# Nanobody variants against a cyanobacterial sugar ABC transporter permease

The starting design is a 123-residue nanobody (VHH) that has no reliably predicted position on its target, a sugar ABC transporter permease from Cyanobacteriota. The target sequence may represent one domain of that protein.

Target: MTDDYTIQFTFAVDDPELDDDRRLKIASKLLRELRDSDEVEKADRAEDLNPEAGSKPGFATLIGVLTAQVSIKNIKTFLAFLGDRLGDKPIELTVKVGDKEVSIKAKSRQELLESEKIAKDLLAAMGGDNG

Starting design: EVQLVESGGGLVQPGGSLTLSCAASGFTVRSNYMAWYRQAPGKKRELVAYIALFGGTGYMDSVKGRFTISRDNAKNSVYLQMNSLRAEDTAVYYCAKLGDIVIKGSNNPADYWGQGTLVTVSS

The predicted pose of the binder on its target:
């Protein structure tokens, strides 16, 4: 059922003033909170899922980047959770639904919460426009 | 002000290699979907490669396995490593910054383009 379908979010704080050590500290704290959350099915460091990242030419570093799998019913709560924890910080996120992918730069908490509509429109396009 | 400055183009023999560079200012390449396009004489500008916010990459079929897009966040630069060059790779190559919302696989107009750098592959 579409209500049980999980969406993959990949996200990080977009703050060019942070060094890698600080990025890792922010990500570690957030990962623990996400893993304690009922709204997130699975959360991981993106680098743990891609151990070759940052060590090969052409691959971007994934330091401070997290991945979360979130049921469709929990998207709003998940994005609100991120907004509450990351408040004033811009957030880069990528939303993957099946083979569709949208990258979003959310420059405020308001824009982060608005990405729910983008995710749901992407899901609706999968179901409604495949005729 | 946003600027994209390409460099590294030149004349190269078939089978050779070149590295194109794109120095960005006015925004951070880490935080943006970046792409390389090319335009051969008499042809439409076509997407060559892109790099997403978190390092996902894509390539047109004819360059896959030969070209590698990358970026260096510390230097605020994007690169295109081109190996095993062929005559059909001759084109002006453009660095591009895409918008804040990017749909993979769709026509996403660039917000900004560089001036282009010419790559000529001939014997």
């Amino acid at each position: 059922m579409t209500d049980d379908y999980t969406i993959q979010f990949t996200f990080a704080v977009d703050d060019p003033e942070l060094d890698d050590d600080r990025r890792l500290k922010i990500a570690s704290k957030l990962l623990r909170e996400l893993r304690d959350s009922d709204e997130v099915e699975k959360a991981d460091r993106a680098e743990d899922l891609n151990p070759e990242a940052g060590s090969k030419p052409g691959f971007a570093t994934l330091i401070g980047v997290l991945t979360a799998q979130v049921s469709i019913k929990n998207i709003k709560t998940f994005l609100a959770f991120l907004g509450d924890r990351l408040g004033d910080k811009p957030i880069e996120l990528t939303v993957k639904v099946g083979d569709k992918e949208v990258s979003i730069k959310a420059k405020s908490r308001q824009e982060l919460l608005e990405s729910e509509k983008i995710a749901k429109d992407l899901l609706a396009a999968m179901g409604g426009d495949n005729g | 002000e946003v600027q994209l400055v390409e460099s590294g183009g030149g004349l190269v023999q078939p089978g050779g290699s070149l590295t194109l560079s794109c120095a960005a200012s006015g925004f951070t390449v880490r935080s943006n979907y970046m792409a390389w396009y090319r335009q051969a004489p008499g042809k439409k500008r076509e997407l060559v490669a892109y790099i997403a916010l978190f390092g996902g990459t894509g390539y047109m079929d004819s360059v896959k396995g030969r070209f590698t897009i990358s970026r260096d966040n510390a230097k605020n630069s994007v690169y295109l490593q081109m190996n095993s060059l062929r005559a059909e790779d001759t084109a002006v190559y453009y660095c591009a910054k895409l918008g804040d919302i990017v749909i993979k696989g769709s026509n996403n107009p660039a917000d900004y383009w560089g001036q282009g750098t010419l790559v000529t592959v001939s014997s």

All structures and effects on binding described here come from computation, not experiment. Residues are numbered sequentially along each chain, not by an antibody scheme. Each design is made from, and compared with, the best so far, called the template.

## CDR3 and the target surface

The first replacement is Ile103 to Tyr in the binder's CDR3, where the uncertain starting pose leaves the isoleucine without assignable contacts. Predicted binding is greatly improved, and this design becomes the template. Tyr103 rests against target Val102, suggesting that a broad aromatic ring suits this nonpolar spot better than a branched aliphatic chain.

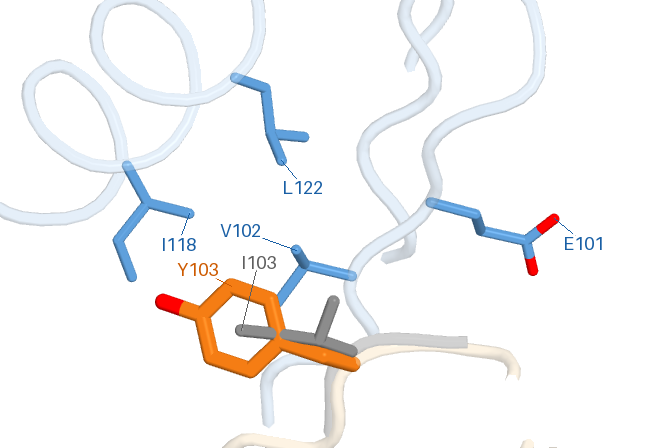
Ile103 to Tyr, with the old side chain in gray, the new one in orange, and target Glu101, Val102, Ile118 and Leu122 in blue. Each close-up shows one of several predicted models, with close polar atoms joined by dashes; the text counts only contacts that most of the models share.

## CDR1 and CDR2 near target Glu92 and Glu101

Gly58 to Arg adds a charged side chain at a CDR2 position with no consistent target contact. The design ranks worse. Arg58 forms a salt bridge with target Glu101 while binder Lys104 loses its own, so the new pair may merely displace an existing one.

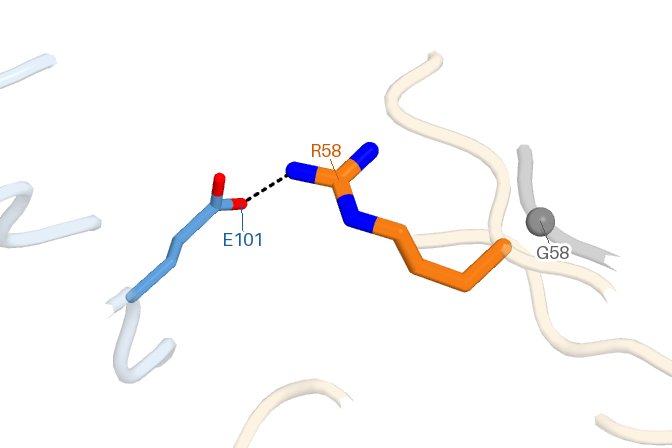
Gly58 to Arg, shown with target Glu101.

Ala52 to Leu enlarges a CDR2 residue that only grazes target Ser103. Predicted binding is essentially unchanged, and the template keeps alanine. Leu52 packs against Ser103, but binder Phe54 loses its packing with target Phe11, as does binder Ile101 with target Ile118. The gain and losses may cancel.

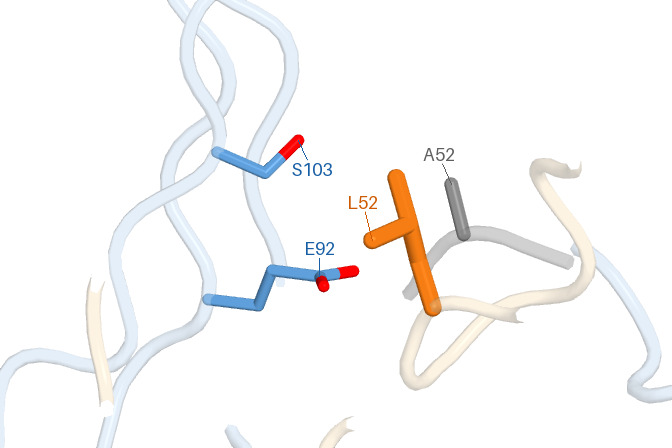
Ala52 to Leu, shown with target Glu92 and Ser103.

In CDR1, Arg30 to Tyr replaces a residue that forms a salt bridge with target Glu92 but lies near the like charge of target Arg23. Predicted affinity is lower. Tyr30 lies against target Pro16, a contact that apparently cannot make up for the lost charge pair.

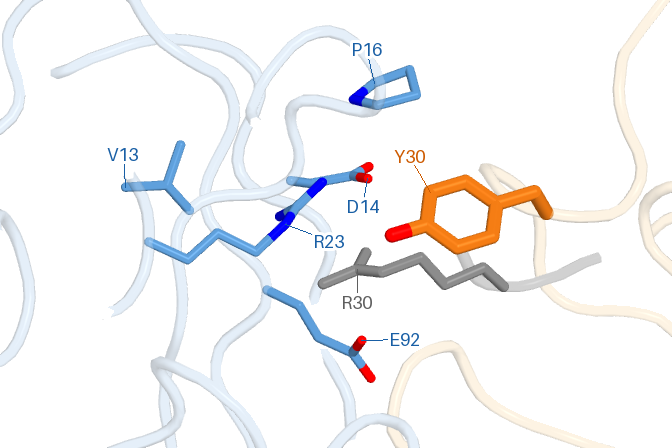
Arg30 to Tyr, shown with target Asp14, Pro16, Arg23 and Glu92.

The next design combines Gly56 to Ser with Gly58 to Arg, at CDR2 positions that both lack stable target contacts. It ranks worse than the template. Neither new side chain engages the target consistently, so the contacts do not explain the decline.

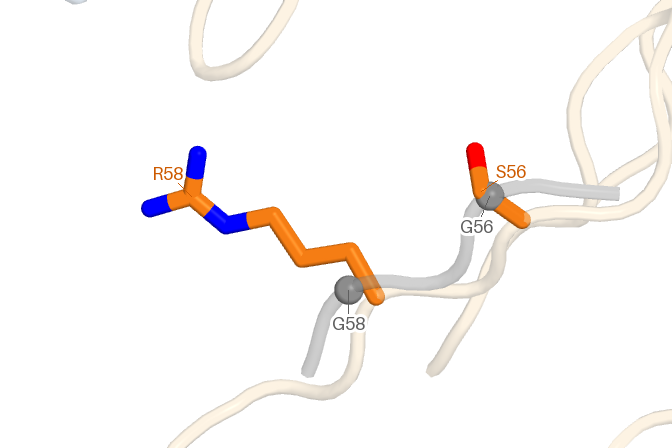
Gly56 to Ser and Gly58 to Arg, with no target residue close enough to draw.

Arg30 to His again replaces the binder arginine that pairs with target Glu92 near target Arg23. Predicted binding is reduced. His30 finds no lasting partner, and binder Leu53 no longer packs against target Lys105. Histidine is shorter and mostly neutral, so both replacements here point to a need for arginine's reach and charge.

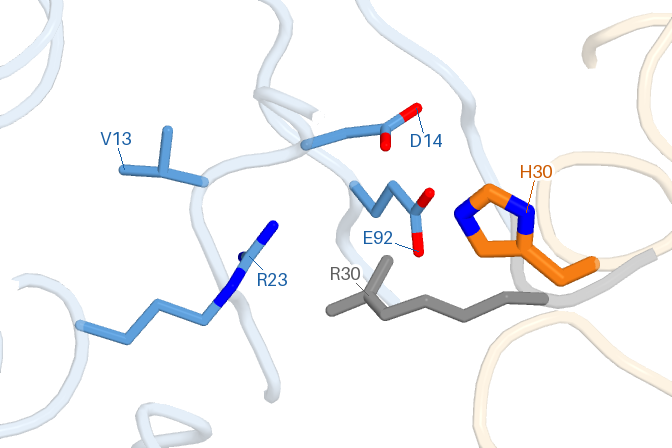
Arg30 to His, shown with target Val13, Asp14, Arg23 and Glu92.

Ala52 to Leu and Gly58 to Arg are now made together; the alanine lightly contacts target Ser103, and the glycine has no regular partner. The pair is predicted to stabilize the complex, and both enter the template. Leu52 brushes target Glu92, Thr94, Glu101 and Ser103, while Arg58 again takes over the Glu101 salt bridge from binder Lys104. Neither replacement helps alone, so the benefit belongs to the combination, perhaps through a slightly different seating of CDR2.

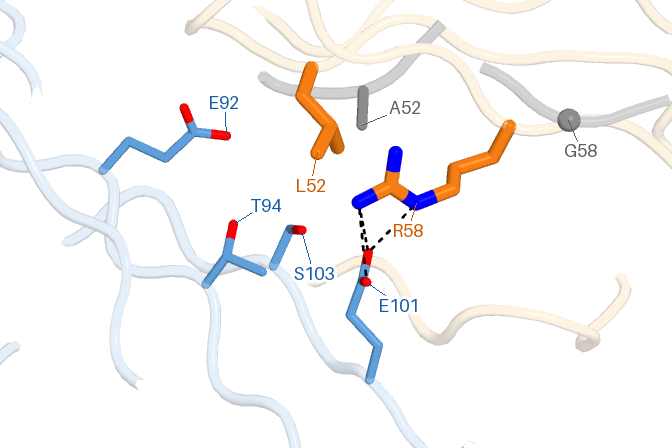
Ala52 to Leu and Gly58 to Arg, shown with target Glu92, Thr94, Glu101 and Ser103.

## The surface around target Glu92, Lys105 and Val65

Tyr33 to Gln alters a CDR1 residue that packs against target Glu92, Ser103, Ile104 and Lys105, and hydrogen-bonds to Glu92 and the backbone of Ile104 and Lys105. Predicted affinity is much lower. Gln33 engages only Ser103, through packing and a hydrogen bond to its backbone. Binder Leu53 and Phe54 lose their backbone hydrogen bonds to Glu92, and binder Arg30 loses the salt bridge it makes with target Asp14 in this template. New contacts elsewhere, including binder Phe54 with target Leu93, do not compensate. The tyrosine probably helps seat both CDR1 and CDR2.

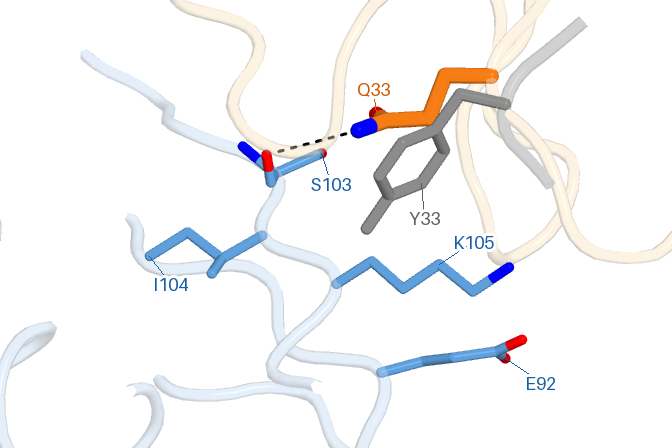
Tyr33 to Gln, shown with target Glu92, Ser103, Ile104 and Lys105.

Phe54 to Thr removes the ring from a CDR2 residue that touches target Thr10, Phe11, Ala12, Leu62, Val65 and Glu92, and whose backbone hydrogen-bonds to Glu92. The design ranks about level with the template and is not adopted. Thr54 keeps the Val65 contact and the backbone bond, and adds a side-chain hydrogen bond to Glu92. The ring's wide packing therefore appears replaceable.

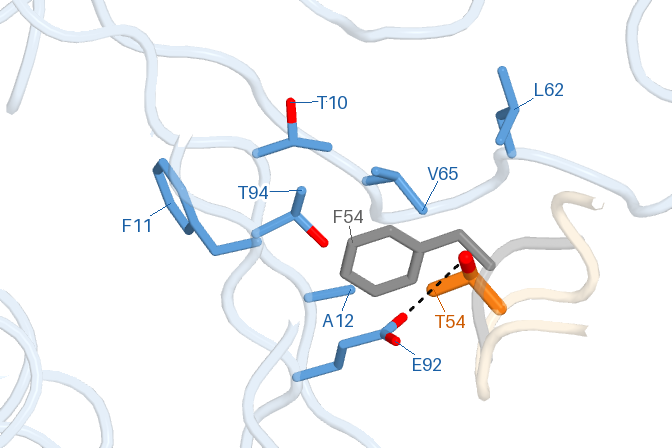
Phe54 to Thr, shown with target Thr10, Phe11, Ala12, Leu62, Val65 and Glu92.

Tyr33 to Leu substitutes an aliphatic chain for the binder ring that packs and hydrogen-bonds across target Glu92 and the Ser103–Lys105 stretch. This is predicted to destabilize the complex severely. Leu33 makes only glancing contact with Glu92 and Ser103. With the glutamine result, this suggests that neither polarity nor hydrophobicity alone can stand in for tyrosine's flat ring and hydroxyl.

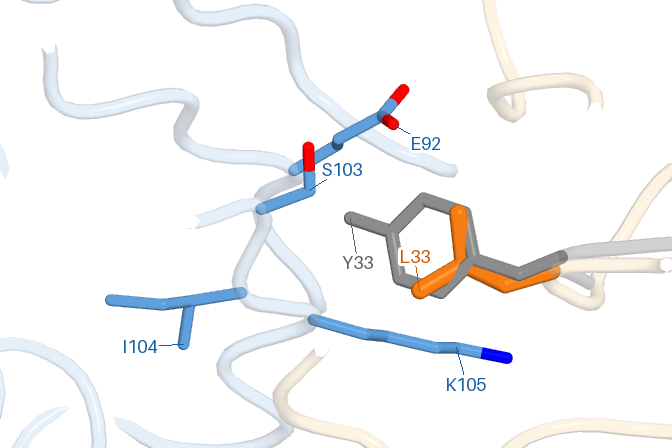
Tyr33 to Leu, shown with target Glu92, Ser103, Ile104 and Lys105.

Phe54 to Asn places a small amide where the binder's phenylalanine meets target Thr10–Ala12, Leu62, Val65 and Glu92. Predicted binding is improved, and Asn54 joins the template. It retains just the Val65 packing and the backbone hydrogen bond to Glu92. Threonine keeps these too without a comparable gain, so the contacts leave asparagine's advantage unexplained.

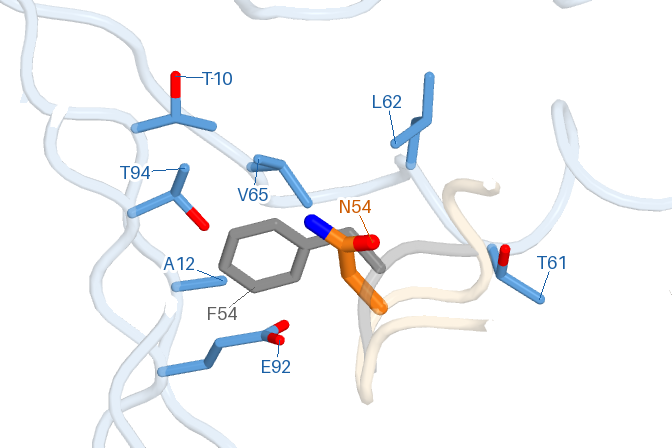
Phe54 to Asn, shown with target Thr10, Ala12, Leu62, Val65 and Glu92.

Asn54 to His then exchanges that residue, which touches target Val65 and bonds through its backbone to target Glu92, for a polar ring. Predicted affinity is about the same, so asparagine stays. His54 preserves both contacts and adds a side-chain hydrogen bond to Glu92. As with threonine, the extra bond seems to bring little net benefit.

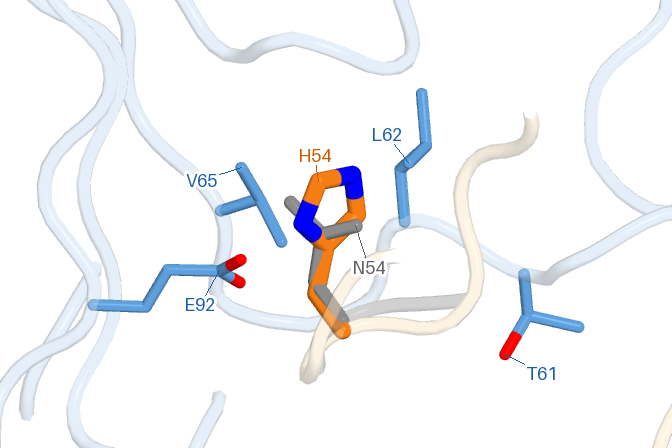
Asn54 to His, shown with target Thr61, Leu62, Val65 and Glu92.

Leu53 to Arg changes the neighboring CDR2 residue, which packs against target Asp14, Glu92 and Lys105 and also bonds through its backbone to Glu92. The design ranks far worse. It can no longer be placed reliably on the target, so its contacts are unknown. Despite the acidic residues nearby, arginine may fit this space poorly or be repelled by Lys105.

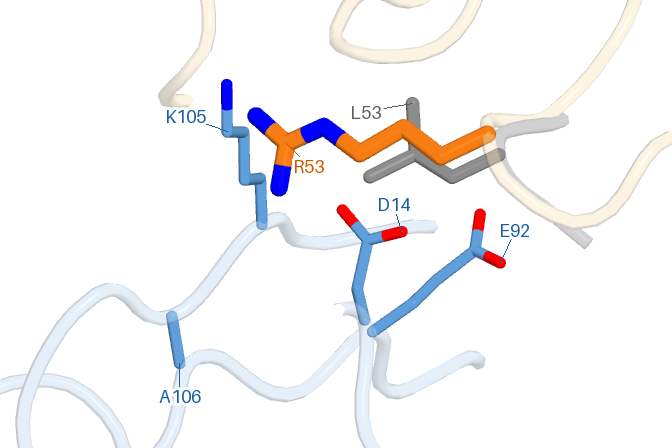
Leu53 to Arg, overlaid on the template's pose with target Asp14, Glu92, Lys105 and Ala106.

## CDR3 against target Val102, Ile104 and Ile118

Tyr103 to Arg replaces the binder ring that rests on target Val102. Predicted binding is sharply reduced, and the model gives no dependable pose. Isoleucine here also leaves the pose uncertain, which supports a preference for an aromatic ring over either an aliphatic or a flexible, charged chain.

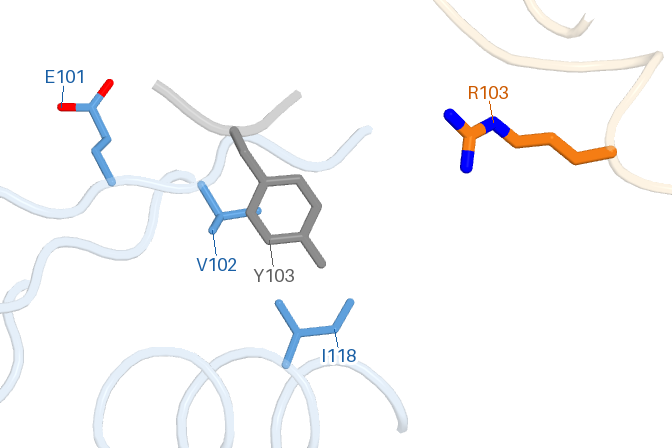
Tyr103 to Arg, overlaid on the template's pose with target Glu101, Val102 and Ile118.

Ile101 to Thr puts a smaller, more polar residue where the binder packs against target Ile104 and Ile118. Predicted binding is roughly unchanged, and the template stands. Thr101 only skims those residues and target Val102 and Ser103, implying that tight packing here is not essential.

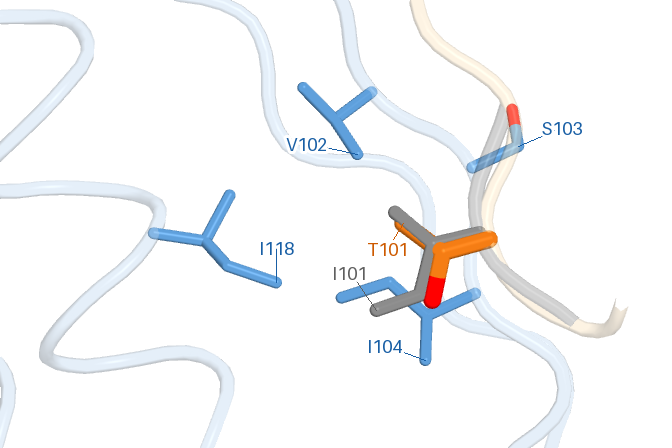
Ile101 to Thr, shown with target Val102, Ser103, Ile104 and Ile118.

Ile101 to Val trims one carbon from the same binder side chain against target Ile104 and Ile118. The design ranks about the same, and isoleucine is kept. Val101 maintains both contacts, as might be expected of a similar branched residue. Binder Asp100 comes near the like charge of target Glu111, with no evident net cost.

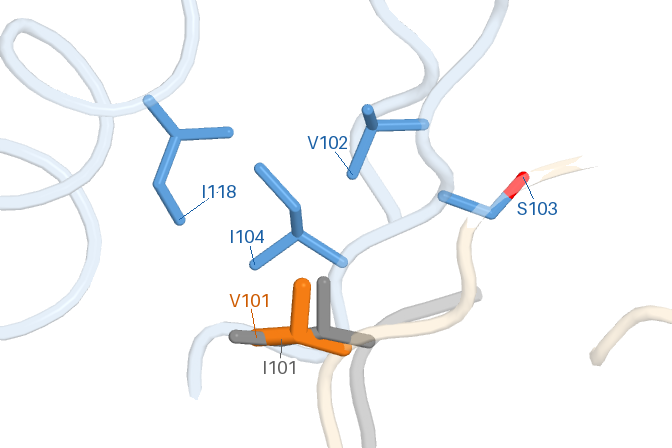
Ile101 to Val, shown with target Val102, Ser103, Ile104 and Ile118.

## The interface as a whole

The best design of the series carries Ala52 to Leu, Phe54 to Asn, Gly58 to Arg and Ile103 to Tyr. It ranks far better than the starting design, and its interface is predicted with confidence.

Final design: EVQLVESGGGLVQPGGSLTLSCAASGFTVRSNYMAWYRQAPGKKRELVAYILLNGGTRYMDSVKGRFTISRDNAKNSVYLQMNSLRAEDTAVYYCAKLGDIVYKGSNNPADYWGQGTLVTVSS

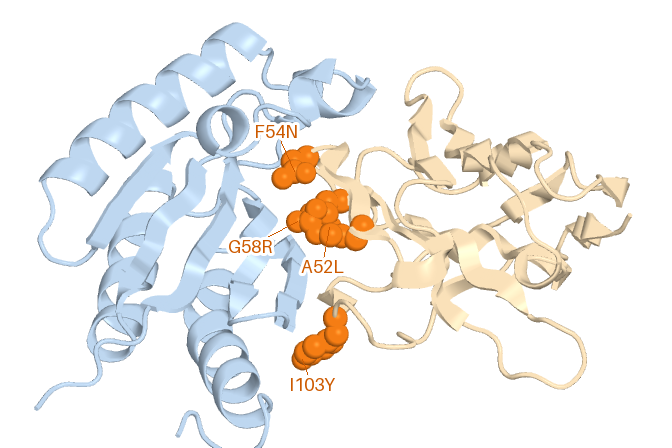
The final complex, with the target in pale blue, the binder in pale orange and the side chains that differ from the start as orange spheres.

The predictions favor a binder whose CDR3 runs along the target strand from Glu101 to Lys105. Binder Asp100, Val102 and Lys104 form backbone hydrogen bonds with the backbone of target Lys105, Ser103 and Glu101, respectively, and Asp100 adds a salt bridge to target Lys107.

Among the binder positions varied, three appear to carry the interface: tyrosine at 33 for combined packing and hydrogen bonding, nonpolar leucine at 53, and aromatic tyrosine at 103 against target Val102. The predictions also favor arginine at 30, within reach of target Asp14 or Glu92, and Arg58 opposite target Glu101 when Leu52 accompanies it. Binder position 54 does best with polar asparagine or histidine, while 101 accepts isoleucine, valine or threonine.

The changes predicted to be worth avoiding in the binder are removing the ring at 33, placing arginine at 53 or 103, giving up the positive charge at 30, and introducing Arg58 without Leu52.